# Reading mutations at a minibinder interface

The starting design is a 74-residue minibinder that lays its second strand alongside a strand of its target, a gamma-butyrobetaine hydroxylase-like N-terminal domain-containing protein. Every structure and change in binding described here is a computed prediction, not a measurement.

Target sequence: MQTPTNINLNKVKTLLTITFDKIDYPLSAEYLRVYSPSAEVVGHGKGQEILQLNKKNVTILRIQPTGNYAVILFFSDNHDSGIYSWSHLHKLALNHDKLWHKYLQRLKDAGHTYPQL

Starting design: MTEIEVEVKGITYTFDILRIVEDGEEGTFFLLANGTIIKGYEEDGEEIFEVVAHPNNEELAQELREAVKEKFLQ

A model of the two together, with the target as the first chain:
Amino acid sequence: MQTPTNINLNKVKTLLTITFDKIDYPLSAEYLRVYSPSAEVVGHGKGQEILQLNKKNVTILRIQPTGNYAVILFFSDNHDSGIYSWSHLHKLALNHDKLWHKYLQRLKDAGHTYPQL
Amino acid sequence: MTEIEVEVKGITYTFDILRIVEDGEEGTFFLLANGTIIKGYEEDGEEIFEVVAHPNNEELAQELREAVKEKFLQ
């Protein structure tokens, strides 16, 4: 399991920078929110992902360590049910551009325009 | 700042450490690879480092707290 060495949330709470292998990965609050590992986002089975809308202005209000393997992110839209493991964060960091474009395509396919409604 | 090392009763422990910083917020969390969580903050002009979680090894957790304090004291 790859463990990060640093997590920094900027002052305006819109950008979480996580460090793996001395490489900094800037991850927006919106990106983390729309790829939350919580059941209300990923659903209750494979292929059951729920498209997250209207998250452009979401901020991260608090970071709570949980165990030695994860953090809970508390978002300004009252979403706090996602446990972000180091492996989940690493996957999001390494695949950022691919996953972000996939999310934008999902919005477009569902008839939404970025920036969102 | 990727590792912290302590010796307790002749045994050397080395753990990776994760620092969690929220800009403009009071306090920093230090998460050790053994599950020890230490919070550093300022109260009334004093730097406080406290153990907020540990894996049932209080003696090691307090030694880790002292080592973190020594490494990161402002």
């Amino acid at each position: 399991m790859q463990t990060p060495t640093n997590i920094n949330l900027n002052k305006v709470k819109t950008l979480l920078t996580i460090t793996f292998d001395k490489i900094d990965y800037p991850l927006s609050a919106e990106y983390l929110r729309v790829y939350s590992p919580s059941a209300e986002v990923v659903g209750h089975g494979k292929g059951q992902e729920i498209l997250q809308l209207n998250k452009k202005n979401v901020t991260i209000l608090r970071i709570q360590p949980t165990g030695n393997y994860a953090v809970i992110l508390f978002f300004s839209d009252n979403h706090d049910s996602g446990i972000y493991s180091w492996s989940h964060l690493h996957k999001l960091a390494l695949n950022h551009d691919k996953l972000w474009h996939k999310y934008l395509q999902r919005l477009k396919d569902a008839g939404h325009t970025y920036p969102q409604l | 700042m990727t590792e912290i090392e302590v010796e307790v009763k002749g045994i050397t422990y080395t753990f990776d450490i994760l620092r969690i910083v929220e800009d403009g917020e009071e306090g920093t969390f230090f998460l050790l690879a053994n599950g020890t969580i230490i919070k550093g903050y300022e109260e009334d002009g004093e730097e406080i480092f406290e153990v907020v979680a540990h894996p049932n090894n209080e003696e090691l957790a307090q030694e880790l707290r002292e080592a973190v304090k020594e490494k990161f004291l402002q």

The binder's Arg19 and Val21 form backbone hydrogen bonds with the target's Thr5, Ile7 and Leu9. Binder Leu18 nestles among target Pro4, Thr5, Asn6, Ile7 and Trp86, while binder Ile20 meets target Ile7 and Ile63. From the third strand, binder Phe29 rests on target Pro65, and binder Leu31 on target Asn68 and Trp86.

All mutations are in the binder. Each variant is built from and compared with the running best, initially the starting design, and its mutations are dropped unless said to carry forward.

## D23N, F29Y, N34H

What comes of two loop substitutions and a hydroxyl on the ring at 29?

The variant ranks about the same. Asn23 still hydrogen-bonds to target Asn8 and Leu9, Tyr29 stays against target Pro65, and position 34 remains peripheral. Binder Glu25 loses its salt bridge to target Lys13, with no evident net cost.

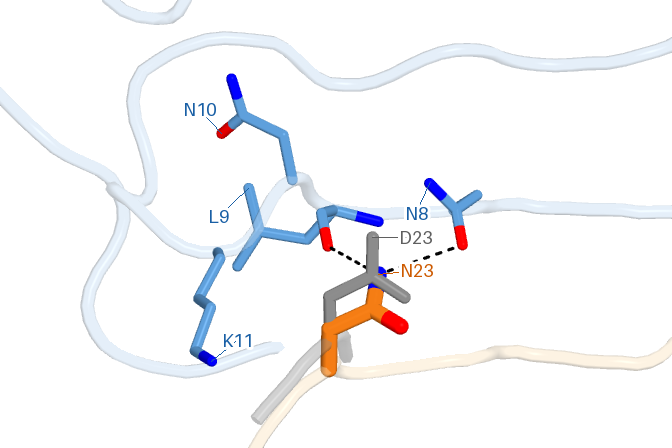
D23N beside target Asn8, Leu9, Asn10 and Lys11, with the old side chain gray, the new one orange and target residues blue. These views use one predicted model apiece and draw its polar contacts as dashes; the text follows the consensus of the predictions, so the two can differ.

## I20L, A33D, I37M

How do two hydrophobic swaps and an acidic loop residue fare?

They rank far higher and carry forward. Leu20 adds target Pro65 to its contacts, and Met37 lies against target Pro65 and Thr66, where isoleucine made only glancing contact. Position 33 loses its backbone hydrogen bond to target Asn68, while binder Asp16 gains a hydrogen bond to target Thr3. Fuller coverage of the proline may help, but no single mutation can be credited.

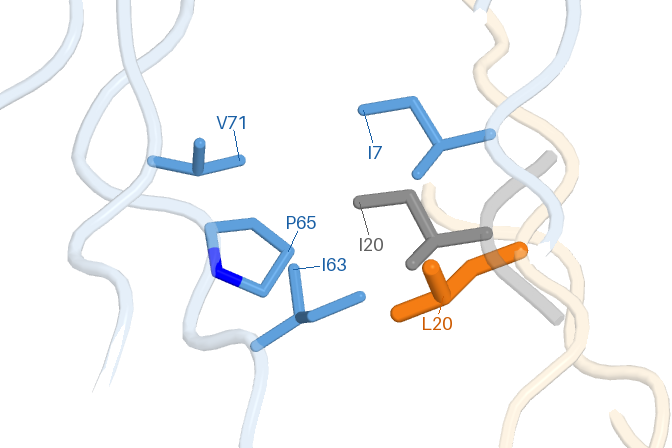
I20L with target Ile7, Ile63, Pro65 and Val71.

## V21W, F29L, M37K

What happens with tryptophan on the pairing strand, leucine at 29 and lysine at 37?

The calculation strongly disfavors them. Trp21 preserves the strand pairing and Leu29 still reaches target Pro65. Lys37 abandons target Pro65 and Thr66 for a hydrogen bond to the target's Gly67 backbone, possibly a poor exchange for nonpolar contact.

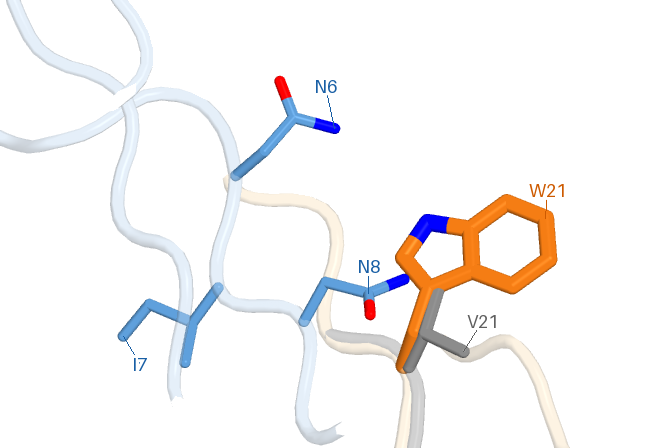
V21W with target Asn6, Ile7 and Asn8.

## R19N, L20W, D33P

Where does a variant with asparagine and tryptophan on the second strand and proline in a loop rank?

It ranks much lower. Asn19 keeps the backbone bonds, Trp20 extends to target Val71, and Pro33 meets target Tyr69. However, binder Leu31 leaves target Asn68 and binder Glu22 leaves target Arg62, so the bulky indole may be displacing its neighbors.

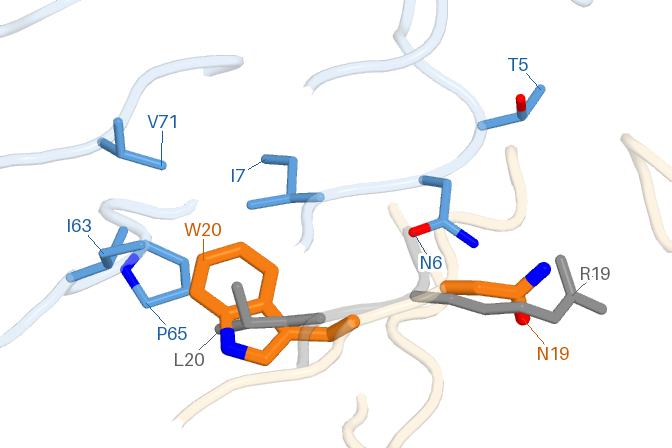
L20W and R19N with target Thr5, Asn6, Ile7, Ile63, Pro65 and Val71.

## R19E, L20I, F29Y

What follows a charge reversal at 19, joined by two conservative swaps?

The variant ranks far lower, and the prediction finds no reliable placement for it. Ile20 and Tyr29 occurred together harmlessly in the first variant, which casts suspicion on Glu19 without proving it responsible.

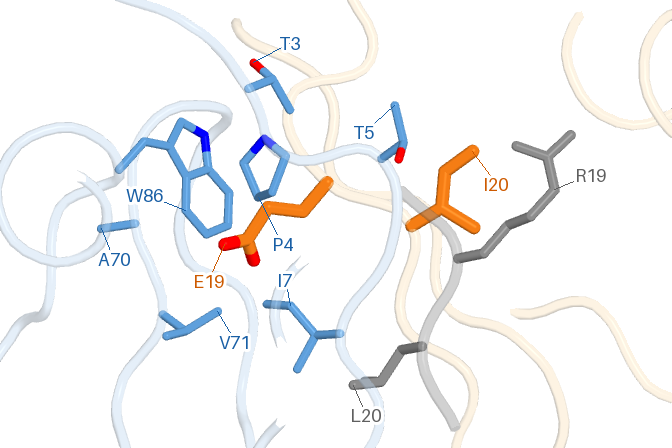
R19E and L20I, overlaid on the earlier design's pose, near target Thr5, Ile7 and Trp86.

## L18V, E22D, D33V

How does the design respond to shorter side chains at 18 and 22 and valine at 33?

It is heavily disfavored. The binder shifts: Val18 loses target Asn6, Val33 makes no lasting contact, and Asp22 gives up target Arg62 and Ile63 to pair with target Lys13. Binder Leu20 also slips off target Pro65. The shorter side chains may no longer hold the strand in place.

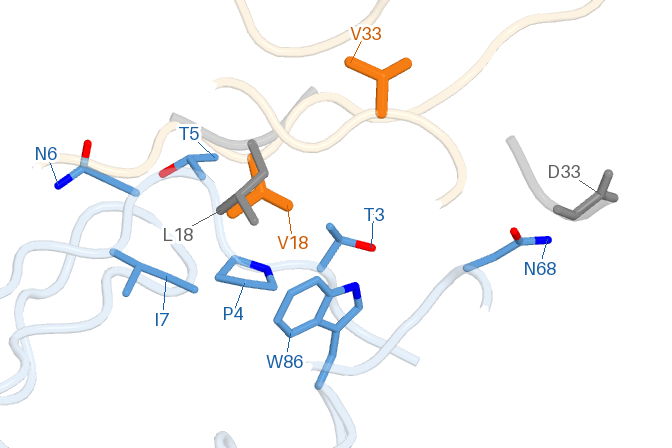
L18V and D33V with target Pro4, Asn6, Ile7, Asn68 and Trp86.

## L20I, V21T, G27A

What about restoring isoleucine at 20, with threonine at 21 and alanine at 27?

This combination ranks higher and becomes the running best. Ile20 keeps target Ile63 and Pro65 but loses Ile7, Thr21 retains valine's backbone bonds and contact with target Asn8, and Ala27 stays off the interface. The contacts do not explain the gain, though isoleucine and threonine both suit strands and alanine may stiffen the third strand.

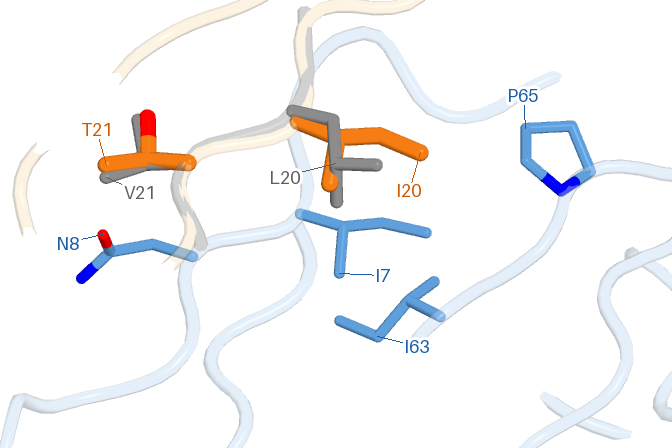
V21T and L20I with target Ile7, Asn8, Ile63 and Pro65.

## L18T, L32I, M37Q

What is the effect of polar residues at 18 and 37, plus isoleucine at 32?

The variant ranks lower. Thr18 trades leucine's broad packing for a hydrogen bond to the target's Pro4 backbone, probably leaving Ile7 and Trp86 poorly covered. Gln37 bonds to the target's Pro65 backbone but loses Thr66, and Ile32 remains marginal.

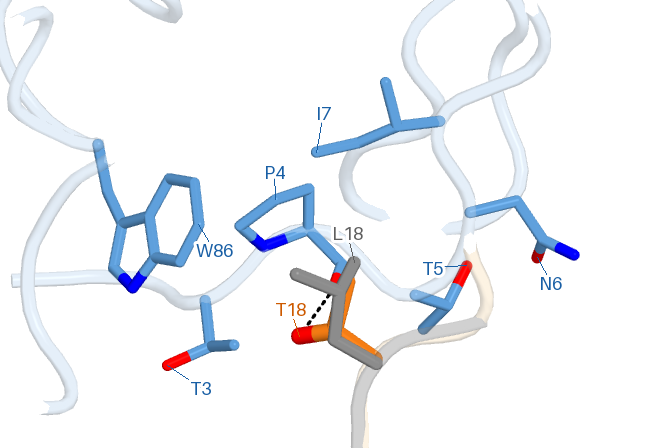
L18T with target Pro4, Thr5, Asn6, Ile7 and Trp86.

## L18M, F29Q, L32R

How do three long, flexible side chains compare?

They rank far lower. Met18 keeps target Pro4, Ile7 and Trp86 but exchanges Thr5 and Asn6 for Thr3, and Arg32 only brushes the target. Gln29 still touches target Pro65, although an amide is probably a poorer partner for proline than an aromatic face.

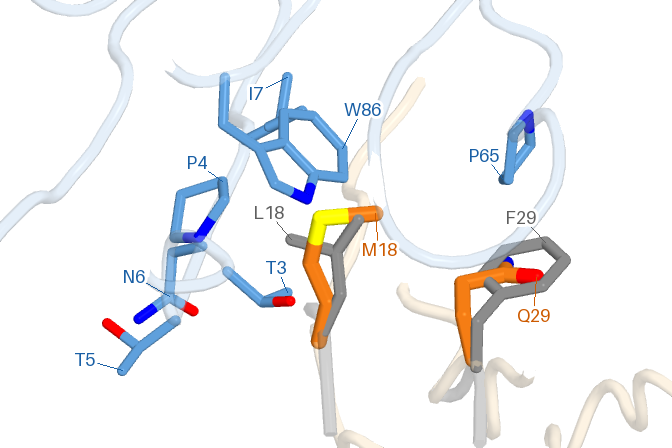
L18M and F29Q with target Pro4, Ile7, Pro65 and Trp86.

## D23E, F29M, L31D

What do glutamate at 23, methionine at 29 and aspartate at 31 bring?

The calculation disfavors them sharply. Glu23 retains aspartate's salt bridge to target Lys13, and Met29 and Asp31 keep their partners, target Pro65 and Asn68. Binder Asp16 loses target Thr3. Removing the ring or partly burying a charge at 31 could also be costly.

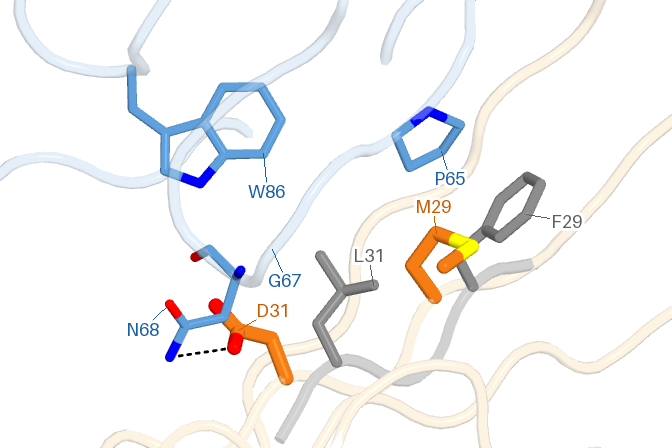
L31D and F29M with target Pro65, Gly67, Asn68 and Trp86.

## D16K, L18D, D23N

What happens when the charges along the second strand are rearranged?

The variant ranks much lower, with no dependable bound arrangement. Asp18 would put a charge against target Ile7 and Trp86, a plausible cause, but the acids that engaged target Thr3 and Lys13 are gone too.

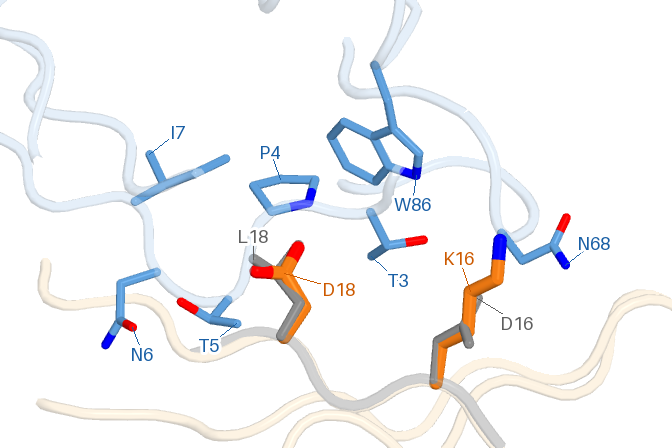
L18D and D16K, overlaid on the earlier design's pose, near target Thr3, Ile7 and Trp86.

## R19N, E22P, L32A

How does proline at 22 fare alongside asparagine at 19 and alanine at 32?

The set is strongly disfavored. Asn19 keeps the strand pairing and Ala32 stays peripheral. Pro22 loses glutamate's hydrogen bond and packing with target Ile63, and its rigid ring may distort the strand.

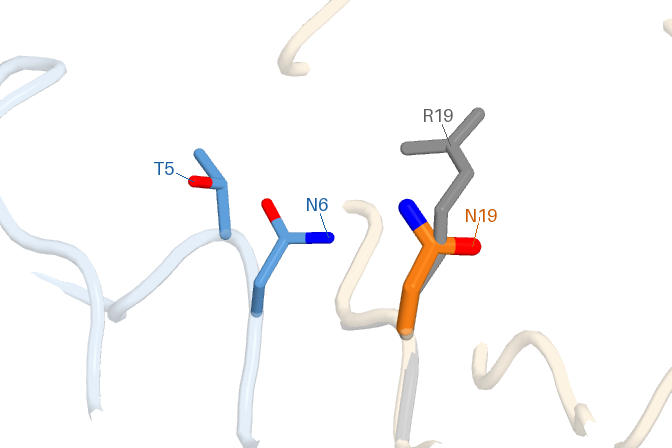
R19N with target Thr5 and Asn6.

## L18Q, R19M, F29L

Where do glutamine at 18, methionine at 19 and leucine at 29 leave the design?

It ranks far lower, and its position on the target becomes uncertain. A polar group in leucine's hydrophobic seat may contribute, as may losing the positive charge at 19 or the ring at 29.

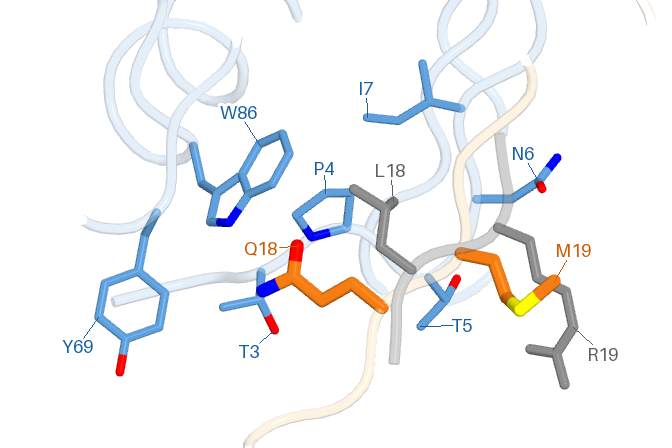
L18Q and R19M with target Thr5, Asn6, Ile7 and Trp86.

## I20V, L31M, D33G

What results from trimming positions 20 and 33 while placing methionine at 31?

The calculation disfavors the variant. Val20 keeps target Ile63 but apparently is too short for Pro65. Met31 adds target Trp86, Gly33 remains marginal, and binder Asp16 loses target Thr3.

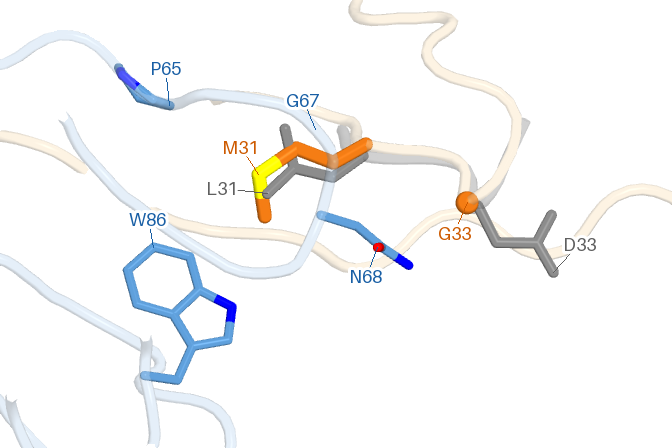
L31M and D33G with target Pro65, Gly67, Asn68 and Trp86.

## E22I, L32Y, D33F

How does a more hydrophobic surface at 22, 32 and 33 rank?

It ranks lower. Ile22 sits against target Leu9 and Ile63 but cannot make glutamate's hydrogen bond. Tyr32 and Phe33 only graze target Asn68, so their rings probably bury little.

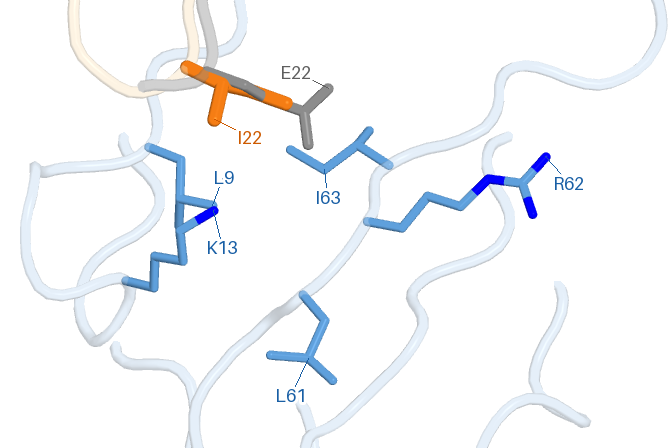
E22I with target Leu9, Lys13, Leu61, Arg62 and Ile63.

## D16Y, L18F, E22R

What do aromatics at 16 and 18 and a charge reversal at 22 do?

They rank far lower. Tyr16 engages target Thr3 and Pro4, while Phe18 gains target Pro65 but loses Pro4 and Asn6. Arg22 brings a positive charge near target Lys13, and binder Asp23 loses its salt bridge there, suggesting repulsion.

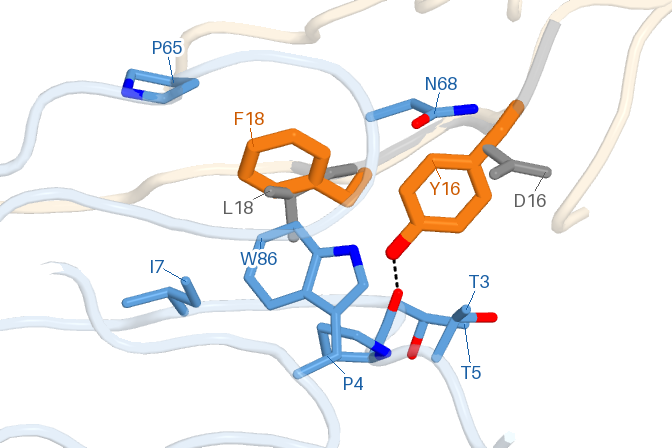
L18F and D16Y with target Thr3, Pro4, Ile7, Pro65 and Trp86.

## R19K, E22M, L32K

What changes with lysines at 19 and 32 and methionine at 22?

The ranking is essentially unchanged. Lys19 preserves both charge and backbone pairing, and Lys32 stays at the margin. Met22 replaces the hydrogen bond with packing across target Leu9 and Ile63, so glutamate appears dispensable.

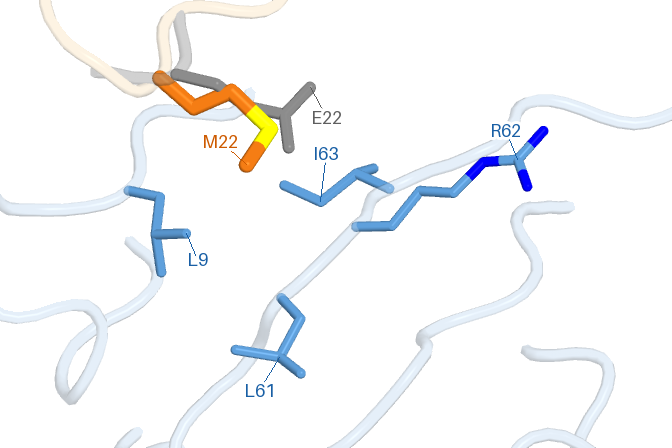
E22M with target Leu9, Leu61, Arg62 and Ile63.

## D16N, T28P, V52T

How do an amide at 16, proline in the third strand and threonine in the fifth perform?

The variant is disfavored. Asn16 loses aspartate's hydrogen bond and hardly reaches target Thr3. Neither Pro28 nor Thr52 holds a target contact, but either could unsettle the binder's fold.

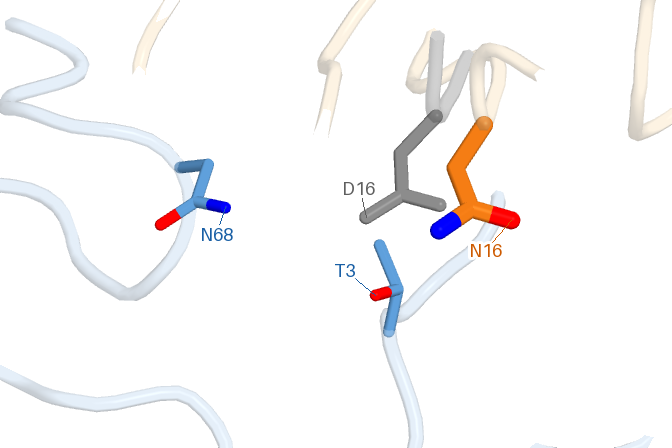
D16N with target Thr3 and Asn68.

## T21N, E22W, L32N

What is the outcome of asparagines at 21 and 32 with tryptophan at 22?

The variant ranks much lower. Asn21 keeps the pairing, Trp22 trades glutamate's hydrogen bond for packing on target Leu9 and Ile63, and Asn32 gains a backbone bond to target Asn68. The contacts explain little, though asparagine generally suits strands less than threonine.

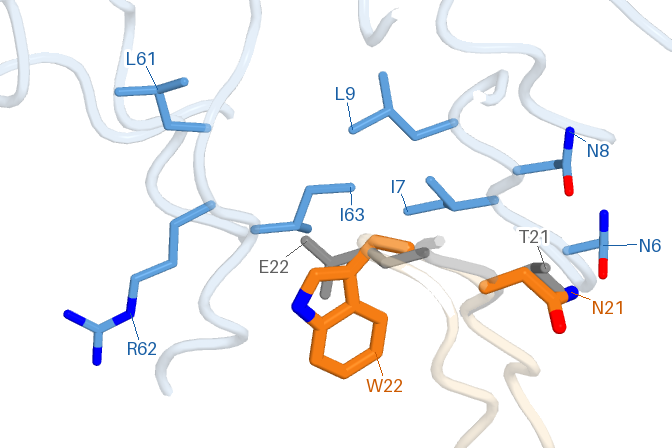
T21N and E22W with target Ile7, Asn8, Leu9 and Ile63.

## What this target wants from a binder

The best design overall carries V21T, G27A, A33D and I37M. It ranks far higher than the start, with a confidently predicted interface.

Final design: MTEIEVEVKGITYTFDILRITEDGEEATFFLLDNGTMIKGYEEDGEEIFEVVAHPNNEELAQELREAVKEKFLQ

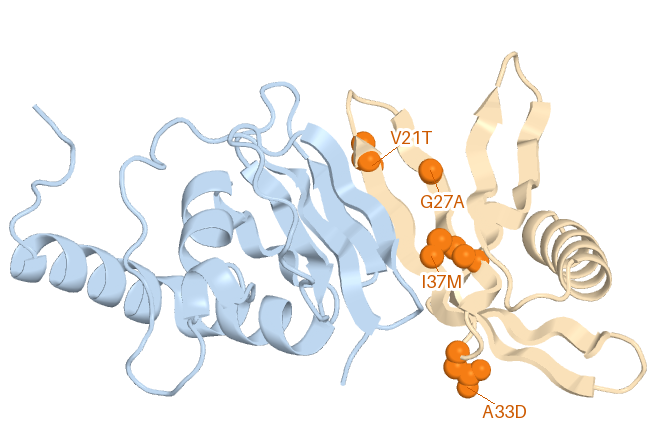
The whole final complex, with the target pale blue, the binder pale orange and side chains that differ from the start as orange spheres.

Because mutations came in groups, preferences at single positions are inferences. The predictions favor a binder strand that pairs with target Thr5, Ile7 and Leu9, with arginine or lysine at 19 and a small branched residue such as threonine at 21. They favor leucine at 18, against target Ile7 and Trp86, where every replacement belongs to a lower-ranking variant.

Around target Pro65, they favor isoleucine or leucine at 20, an aromatic ring at 29 and methionine at 37, with leucine at 31 beside target Asn68. At the edges, they favor aspartates at 16 and 23, facing target Thr3 and Lys13, and glutamate or methionine at 22, against target Ile63.

The calculation disfavors variants with polar or charged groups at 18, 31 or 37, tryptophan at 20 through 22, proline within strands, or positive charge near target Lys13.